The starting design is a 66-residue minibinder that lays two helices against a thermonuclease from Paenibacillus. All structures and outcomes here are computed, so even the most plausible effect on binding is a prediction, not a measurement.

Target sequence: MKEWKMNIWHKLIAVMILTLLATACGGGAKQGAAGDFVQQIYKQYPALKDRKATTTEVKRVVDGDTFETKTGDKVRLIGVNTPETVKPGSPVEKYGKEASQFTKSKLTGKTVYMFADAGDKDKYGRLLRYVFIEGDPVMFNEMLIRDGYANTMSIAPNVMFQDMFRKLERQARESKKGLWADGKK

Starting binder: MPLSEEERNYLAMYRRTLRKLRAAEAAAAAAGGKPSKELRERILNLKQTVGQIADTFRLARRERQQ

The two are predicted to dock like this:
Amino acid sequence: MKEWKMNIWHKLIAVMILTLLATACGGGAKQGAAGDFVQQIYKQYPALKDRKATTTEVKRVVDGDTFETKTGDKVRLIGVNTPETVKPGSPVEKYGKEASQFTKSKLTGKTVYMFADAGDKDKYGRLLRYVFIEGDPVMFNEMLIRDGYANTMSIAPNVMFQDMFRKLERQARESKKGLWADGKK
Amino acid sequence: MPLSEEERNYLAMYRRTLRKLRAAEAAAAAAGGKPSKELRERILNLKQTVGQIADTFRLARRERQQ
Repeated sequence: MKEWKMNIWHKLIAVMILTLLATACGGGAKQGAAGDFVQQIYKQYPALKDRKATTTEVKRVVDGDTFETKTGDKVRLIGVNTPETVKPGSPVEKYGKEASQFTKSKLTGKTVYMFADAGDKDKYGRLLRYVFIEGDPVMFNEMLIRDGYANTMSIAPNVMFQDMFRKLERQARESKKGLWADGKK
Repeated sequence: MPLSEEERNYLAMYRRTLRKLRAAEAAAAAAGGKPSKELRERILNLKQTVGQIADTFRLARRERQQ
């Protein structure tokens, strides 16, 4: 009698551990944290309130303003243009390398939340997106302009944040950040 | 017909992006016809962005001429 009770308890404990692991692995904390993050974005960027966030994982960065997802999509950041990265010895090479390195360090291997504007894709099939790094409610597109890594480049119809981006570029110029540090226009 | 402010802005974007493209093409030429996959993809991406800006400029011009 004692021995069969011990065997049953072992089997019940094993089943209970398996059930708890499955429940914990599928836990609503991940979904709840994702929903809370998107609500933070809507609070900070009310213009995005009626737009659905999509989530993806960044495979690699192509340029300071362009990356490839793990699903093979190319994403072009709306509203920004980063400088050249490839001409050795050029005065602009430094800032281009800095912008590309900044985007690589921030995005590579990360989960990002993306929002489309009025135009979802260009005619080449690139996704046109406002991008947020998971856990950071500051738009990455905005961060590039604010910190002097990019010029503004708002192309119709994707102009939802055009005025904000123009203001941030002006502020980055006045503060002599990044691209603007050497008194260059 | 003189350029509008919007059209001048697209032209400036076009010129900046074209400089990026020309710099990337020069790097590919310096690689002796064996540019990395990353550089080839960057050139393609820049060509696509140049085309997008050019199309937008043409559309803005056409709408003002109507």

On the binder's first helix, M13 rests on target M153, and K20 forms a salt bridge with target D63. The second helix supplies most of the interface. Its E41 and D55 pair with target R60 and K123, while N45, T49 and Q52 hydrogen-bond to target R126. Binder I53 and T56 lie against target M153 and I155. Every swap below is in the binder.

## Variant 1: positions 41 and 56

Problem: What do E41D and T56Q, both on the second helix, do to the starting design?

Solution: Predicted binding is improved, and this variant becomes the running best. The shorter D41 keeps the salt bridge to target R60 and remains near the like-charged E68. Q56 lies against target I155, as threonine did. The only other change is that binder T49 loses its hydrogen bond to target R126, so the contacts do not explain the gain.

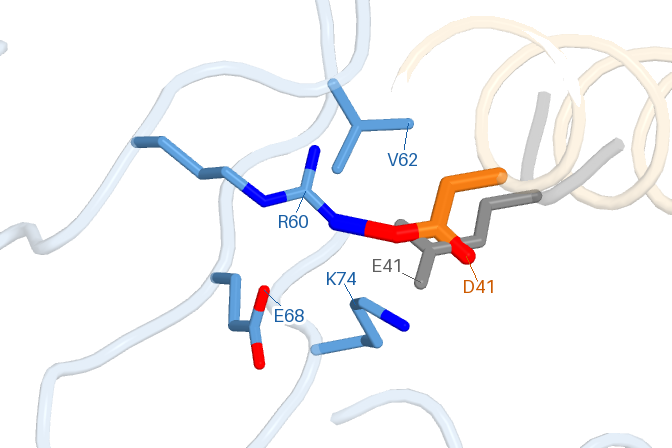
E41D beside target R60, V62, E68 and K74, with the old side chain gray, the new one orange and target residues blue. Here and below, any dashes link polar atoms that lie close in one sampled model; a bond that most other predictions lack is treated as absent in the text.

## Variant 2: positions 9, 48 and 52

Problem: How does the running best respond to the more hydrophobic set N9F, Q48A and Q52M?

Solution: The result is a predicted loss. F9 only grazes the target, and A48 still meets target Y124. M52 keeps glutamine's contact with target I155 but cannot replace its hydrogen bond to R126. The binder also shifts, and its Y10 and T17 lose hydrogen bonds. Those missing polar contacts may outweigh the salt bridges gained at binder K37 and D41.

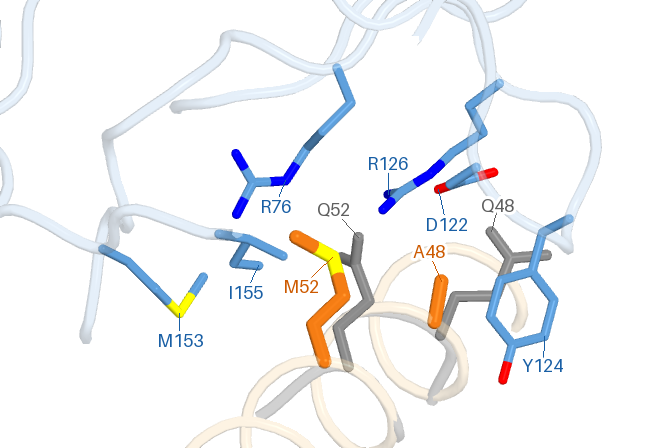
Q52M and Q48A near target Y124, R126, M153 and I155.

## Variant 3: positions 51, 52 and 56

Problem: What comes of larger side chains on the second helix, with G51Q, Q52Y and Q56Y?

Solution: This is expected to be a weaker binder. Q51 settles against target Y124, Y52 against M153 and I155, and Y56 against I155. However, position 52 no longer hydrogen-bonds to target R126, and binder T17 lets go of target N81. Extra packing seems a poor trade for those bonds.

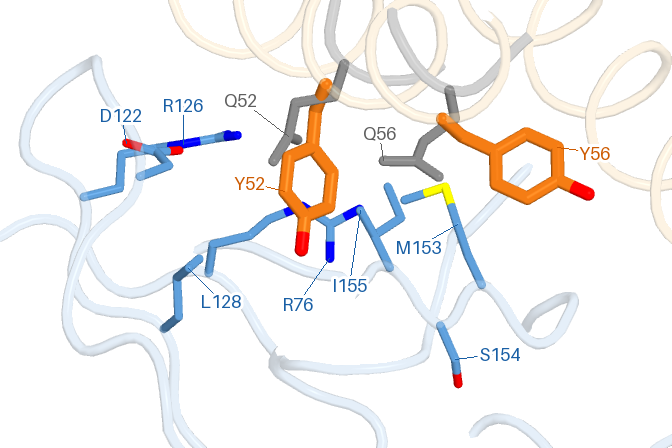
Q52Y and Q56Y near target R126, M153 and I155.

## Variant 4: positions 10 and 46

Problem: What happens with one swap on each helix, Y10E and L46Y?

Solution: Predicted binding is sharply reduced, and no reliable pose emerges. Binder Y10 had hydrogen-bonded to the backbone of target S154, while L46 only brushed D63. Glutamate may be too short to stand in for tyrosine, or the new ring at 46 may crowd the interface. The pair cannot be separated.

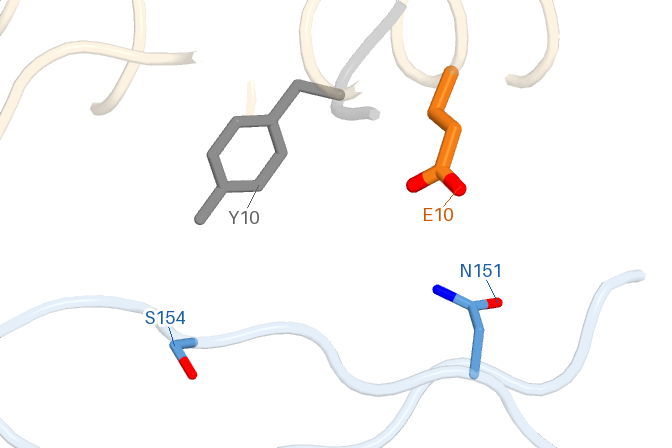
Y10E with target N151 and S154.

## Variant 5: positions 23, 48 and 49

Problem: How do A23R, Q48A and T49D fare together?

Solution: They bring a predicted gain, and all three are carried forward. T49 had only lightly touched the target, whereas D49 forms salt bridges with target R76 and R126. These arginines plausibly compensate for the nearby negative charge of target D65.

A48 fits against target Y124 and R126, and R23 reaches the backbone of V86. Binder Y10 moves its hydrogen bond from target S154 to the backbone of A156 and leans on I155. The new charge pairing is an appealing explanation, though no swap is isolated.

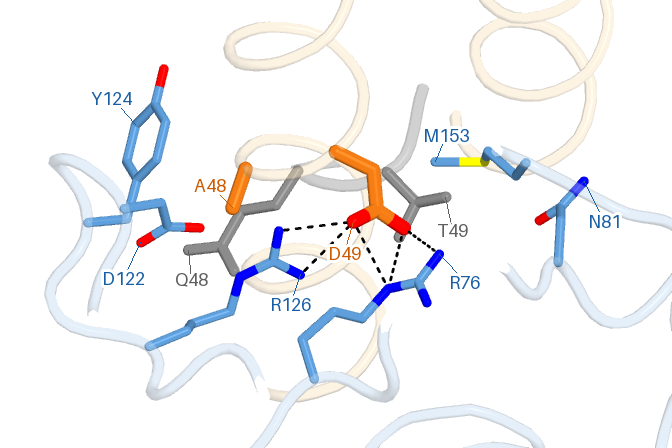
T49D and Q48A near target R76, Y124 and R126.

## Variant 6: positions 47 and 52

Problem: What is the effect of K47R combined with Q52M?

Solution: Predicted binding is reduced. Like the lysine before it, R47 hardly reaches target Y124. M52 stays against target I155 but gives up the hydrogen bond to R126, and binder Y10 loses its bond to A156. Since little changes at 47, those lost bonds are the likelier cause.

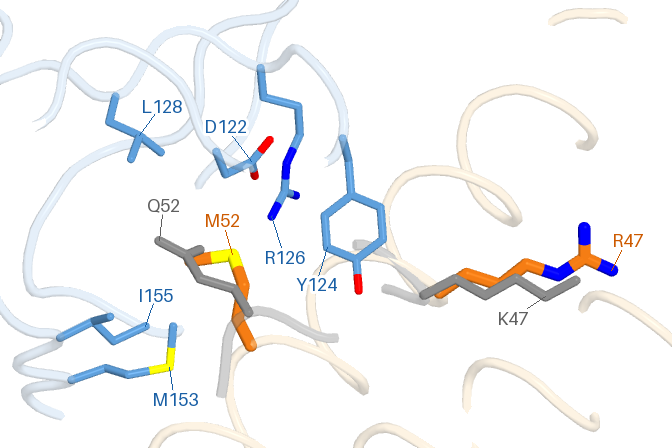
Q52M and K47R near target Y124, R126 and I155.

## Variant 7: positions 49 and 52

Problem: Where does Q52M lead when its partner is D49Q?

Solution: It leads to a large predicted loss, with no dependable placement of the binder. Neutral glutamine cannot make the salt bridges that D49 formed with target R76 and R126, and methionine lacks the amide that Q52 offered R126. Weakening both holds on this arginine patch may be too much at once.

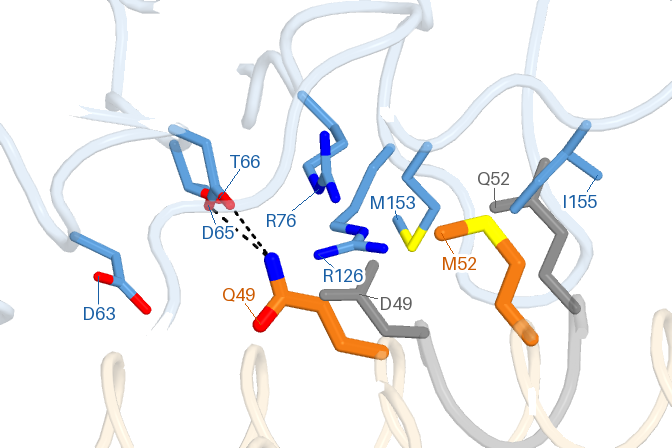
Q52M and D49Q with target D65, R76, R126 and I155.

## Variant 8: positions 42, 45 and 56

Problem: Do R42E, N45H and Q56R strengthen or weaken the design?

Solution: A weaker binder is expected. H45 actually adds hydrogen bonds, to target D63, D65, T66 and R126. But position 42 leaves target D63, perhaps because glutamate is repelled by it. R56 exchanges contacts with target I155 and A156 for a backbone bond to S154, and binder Y10 loses the same partners. A richer network at one position apparently does not offset losses elsewhere.

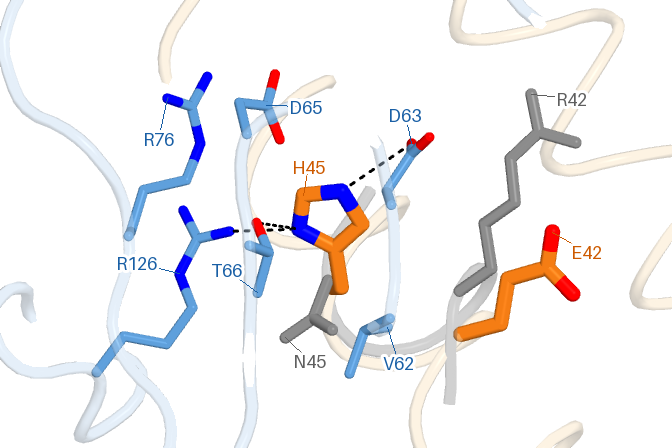
N45H and R42E near target V62, D63, D65, T66 and R126.

## Variant 9: positions 49 and 52 again

Problem: What if the negative charge moves one helical turn, through D49T and Q52E?

Solution: Predicted binding is reduced. E52 takes over the salt bridges with target R76 and R126, leaving T49 with only glancing contacts, but it also sits near the acidic D122. The binder shifts, and its Y10 and N45 lose hydrogen bonds to target A156 and R126. The exact placement of the acid seems to matter.

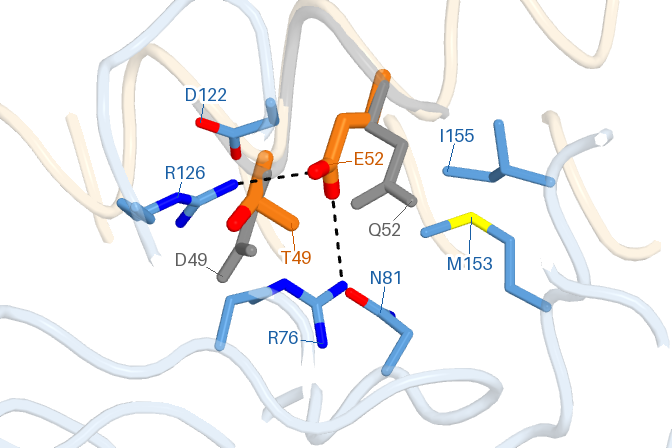
Q52E and D49T near target R76, D122 and R126, with the old binder laid onto the new pose.

## Variant 10: positions 19 and 48

Problem: What follows from R19N on the first helix and A48R on the second?

Solution: A predicted loss follows. N19 drops the salt bridge that R19 made with target E84. R48 meets target Y124 and R126, as alanine did, but brings bulk and positive charge beside an arginine. That may be why the pose shifts, with binder Y10 and N45 again losing their bonds.

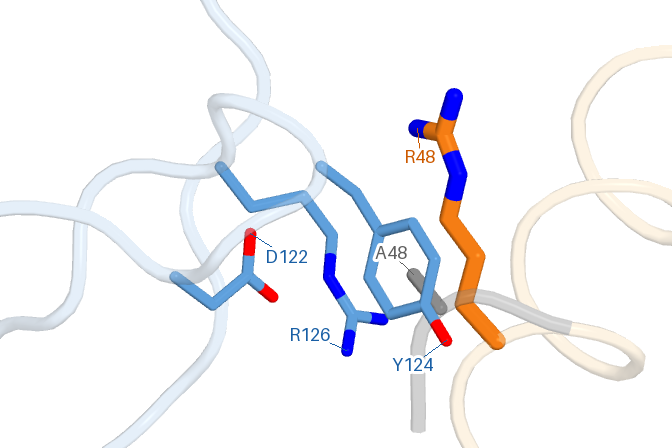
A48R beside target D122, Y124 and R126.

## Variant 11: positions 19 and 38

Problem: How does the pair R19M and E38D compare with the running best?

Solution: Predicted binding is essentially unchanged, and neither swap is kept. M19 forfeits the salt bridge to target E84, while D38 gains one with R60, where E38 had no lasting contact. The effects may cancel, or both may be minor.

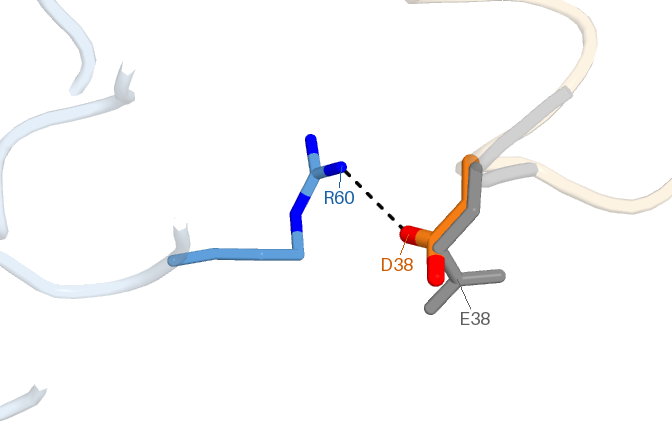
E38D with target R60.

## Variant 12: positions 45, 48 and 55

Problem: What do N45K, A48S and D55F do to the second helix's interface?

Solution: The variant is expected to be a far weaker binder, and its pose is uncertain. N45 had nestled against target T66, and lysine would bring a long, positive side chain close to R126. F55 cannot keep the salt bridge with target K123, and S48 adds polarity where alanine touched Y124. Any of these could contribute.

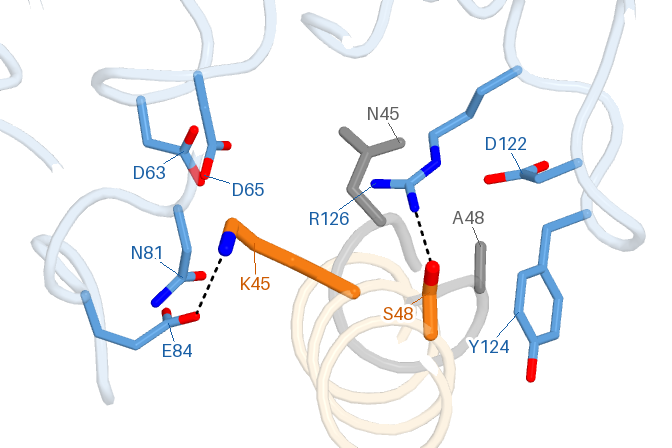
N45K and A48S with target D63, D65, Y124 and R126.

## Variant 13: positions 38, 45 and 49

Problem: How does the design take three tyrosines, E38Y, N45Y and D49Y?

Solution: Predicted binding is greatly reduced, again without a trustworthy pose. E38 had no regular partner, but N45 and D49 sat at the heart of the interface. Large rings there may not fit around target T66 and R126, and Y49 lacks the charge that paired with R76 and R126.

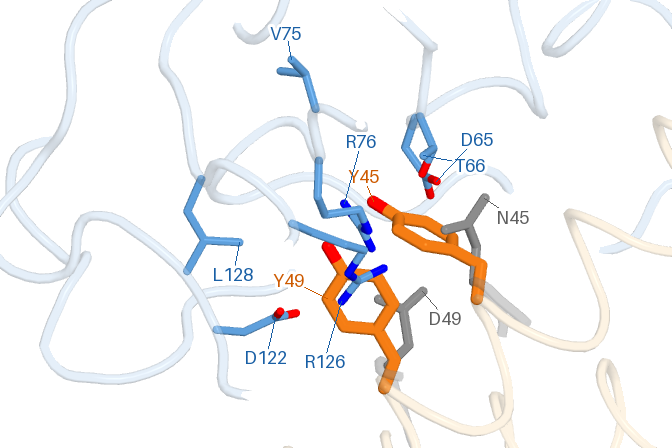
N45Y and D49Y near target D65, T66, R76 and R126, with the variant laid onto the earlier design's pose.

## Variant 14: positions 16 and 20

Problem: What changes with R16Q and K20R, a turn apart on the first helix?

Solution: Predicted binding is improved, making this the new running best. Q16 hydrogen-bonds to target N81 and N151, which R16 merely skimmed. R20 keeps lysine's bonds to target N81 and the T82 backbone, and adds salt bridges with D63, D65 and E84. Arginine's broad guanidinium group can serve several acceptors at once, which probably suits this acidic patch, though Q16 may share the credit.

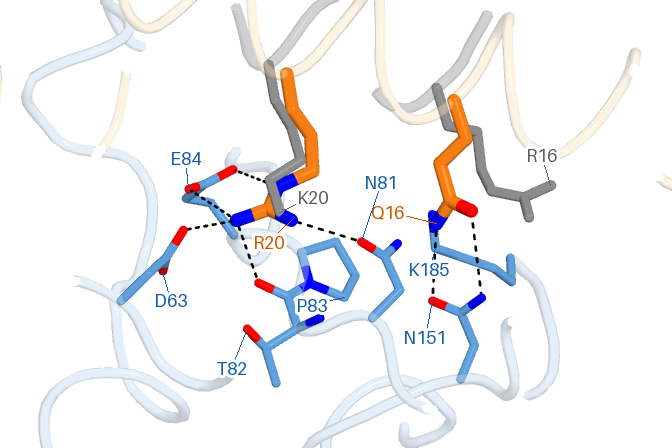
K20R and R16Q near target D63, N81, T82, E84 and N151.

## Variant 15: positions 9 and 52

Problem: How do N9F and Q52M behave in this background?

Solution: Predicted binding stays about level, so the running best stands. F9 just brushes target T152. M52 trades the hydrogen bond to target R126 for contact with D122 and I155, and binder Y10 switches from target A156 to S154. The glutamine at 52 therefore looks dispensable here, although replacing it brings no gain.

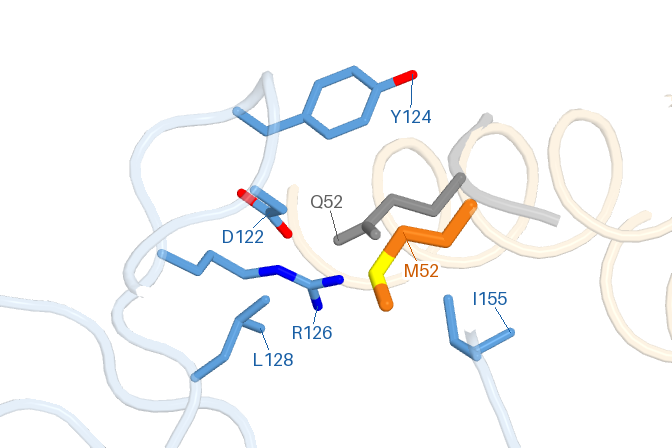
Q52M near target D122, R126 and I155.

## Variant 16: positions 11 and 62

Problem: What is the outcome of L11A and R62Q, toward opposite ends of the binder?

Solution: Predicted binding is about the same, and the swaps are not carried forward. Neither position holds a consistent contact with the target before or after, which fits the lack of effect.

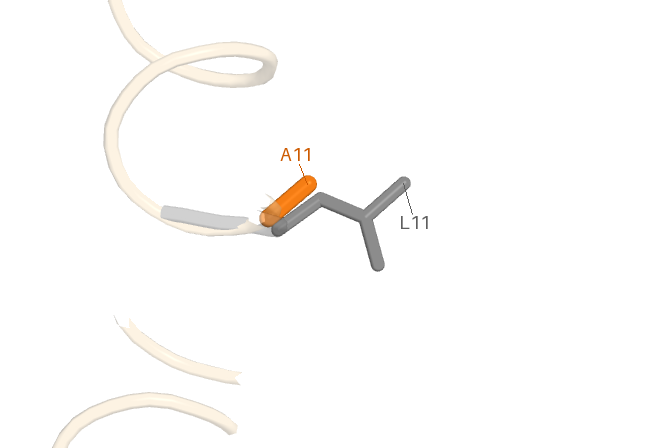
L11A, with no target residue close enough to be drawn.

## The resulting design

The best design overall is variant 14, which carries R16Q, K20R, A23R, E41D, Q48A, T49D and T56Q. It is expected to be a far stronger binder than the starting design, and its interface is predicted with confidence.

Final binder: MPLSEEERNYLAMYRQTLRRLRRAEAAAAAAGGKPSKELRDRILNLKADVGQIADQFRLARRERQQ

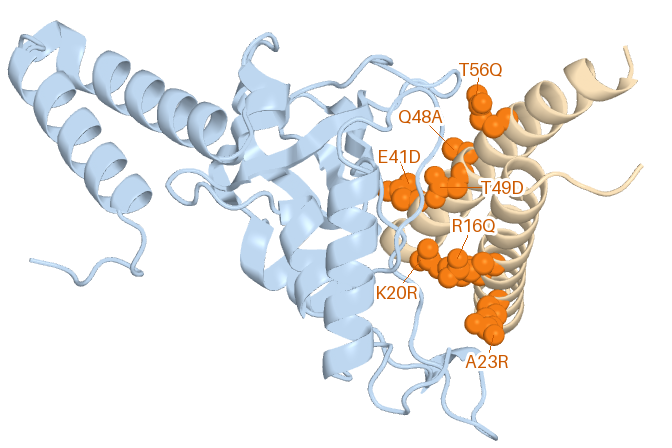
The whole final complex, with the target pale blue, the binder pale orange and side chains that differ from the start as orange spheres.

## What this target wants

The predictions favor matching two neighboring charged patches. Target R76 and R126 suit an aspartate at binder position 49, flanked by compact, polar N45, small A48 and hydrogen-bonding Q52. Target D63, D65 and E84 suit an arginine at binder position 20, with Q16 bonding to N81 and N151 nearby.

Around that center, the favored design has acids at 41 and 55 facing target R60 and K123. Binder Y10, M13, I53 and Q56 cover the more hydrophobic stretch from target M153 to A156, with Y10 also bonding to its backbone.

The predictions argue against bulky or positive side chains at 45 and 48, removing or moving the acid at 49, and replacing Y10 with an acid. Hydrophobic residues at 52 never accompany a predicted gain, while positions 11 and 62 appear tolerant. Because every variant combines swaps, these preferences are inferences from the pattern as a whole.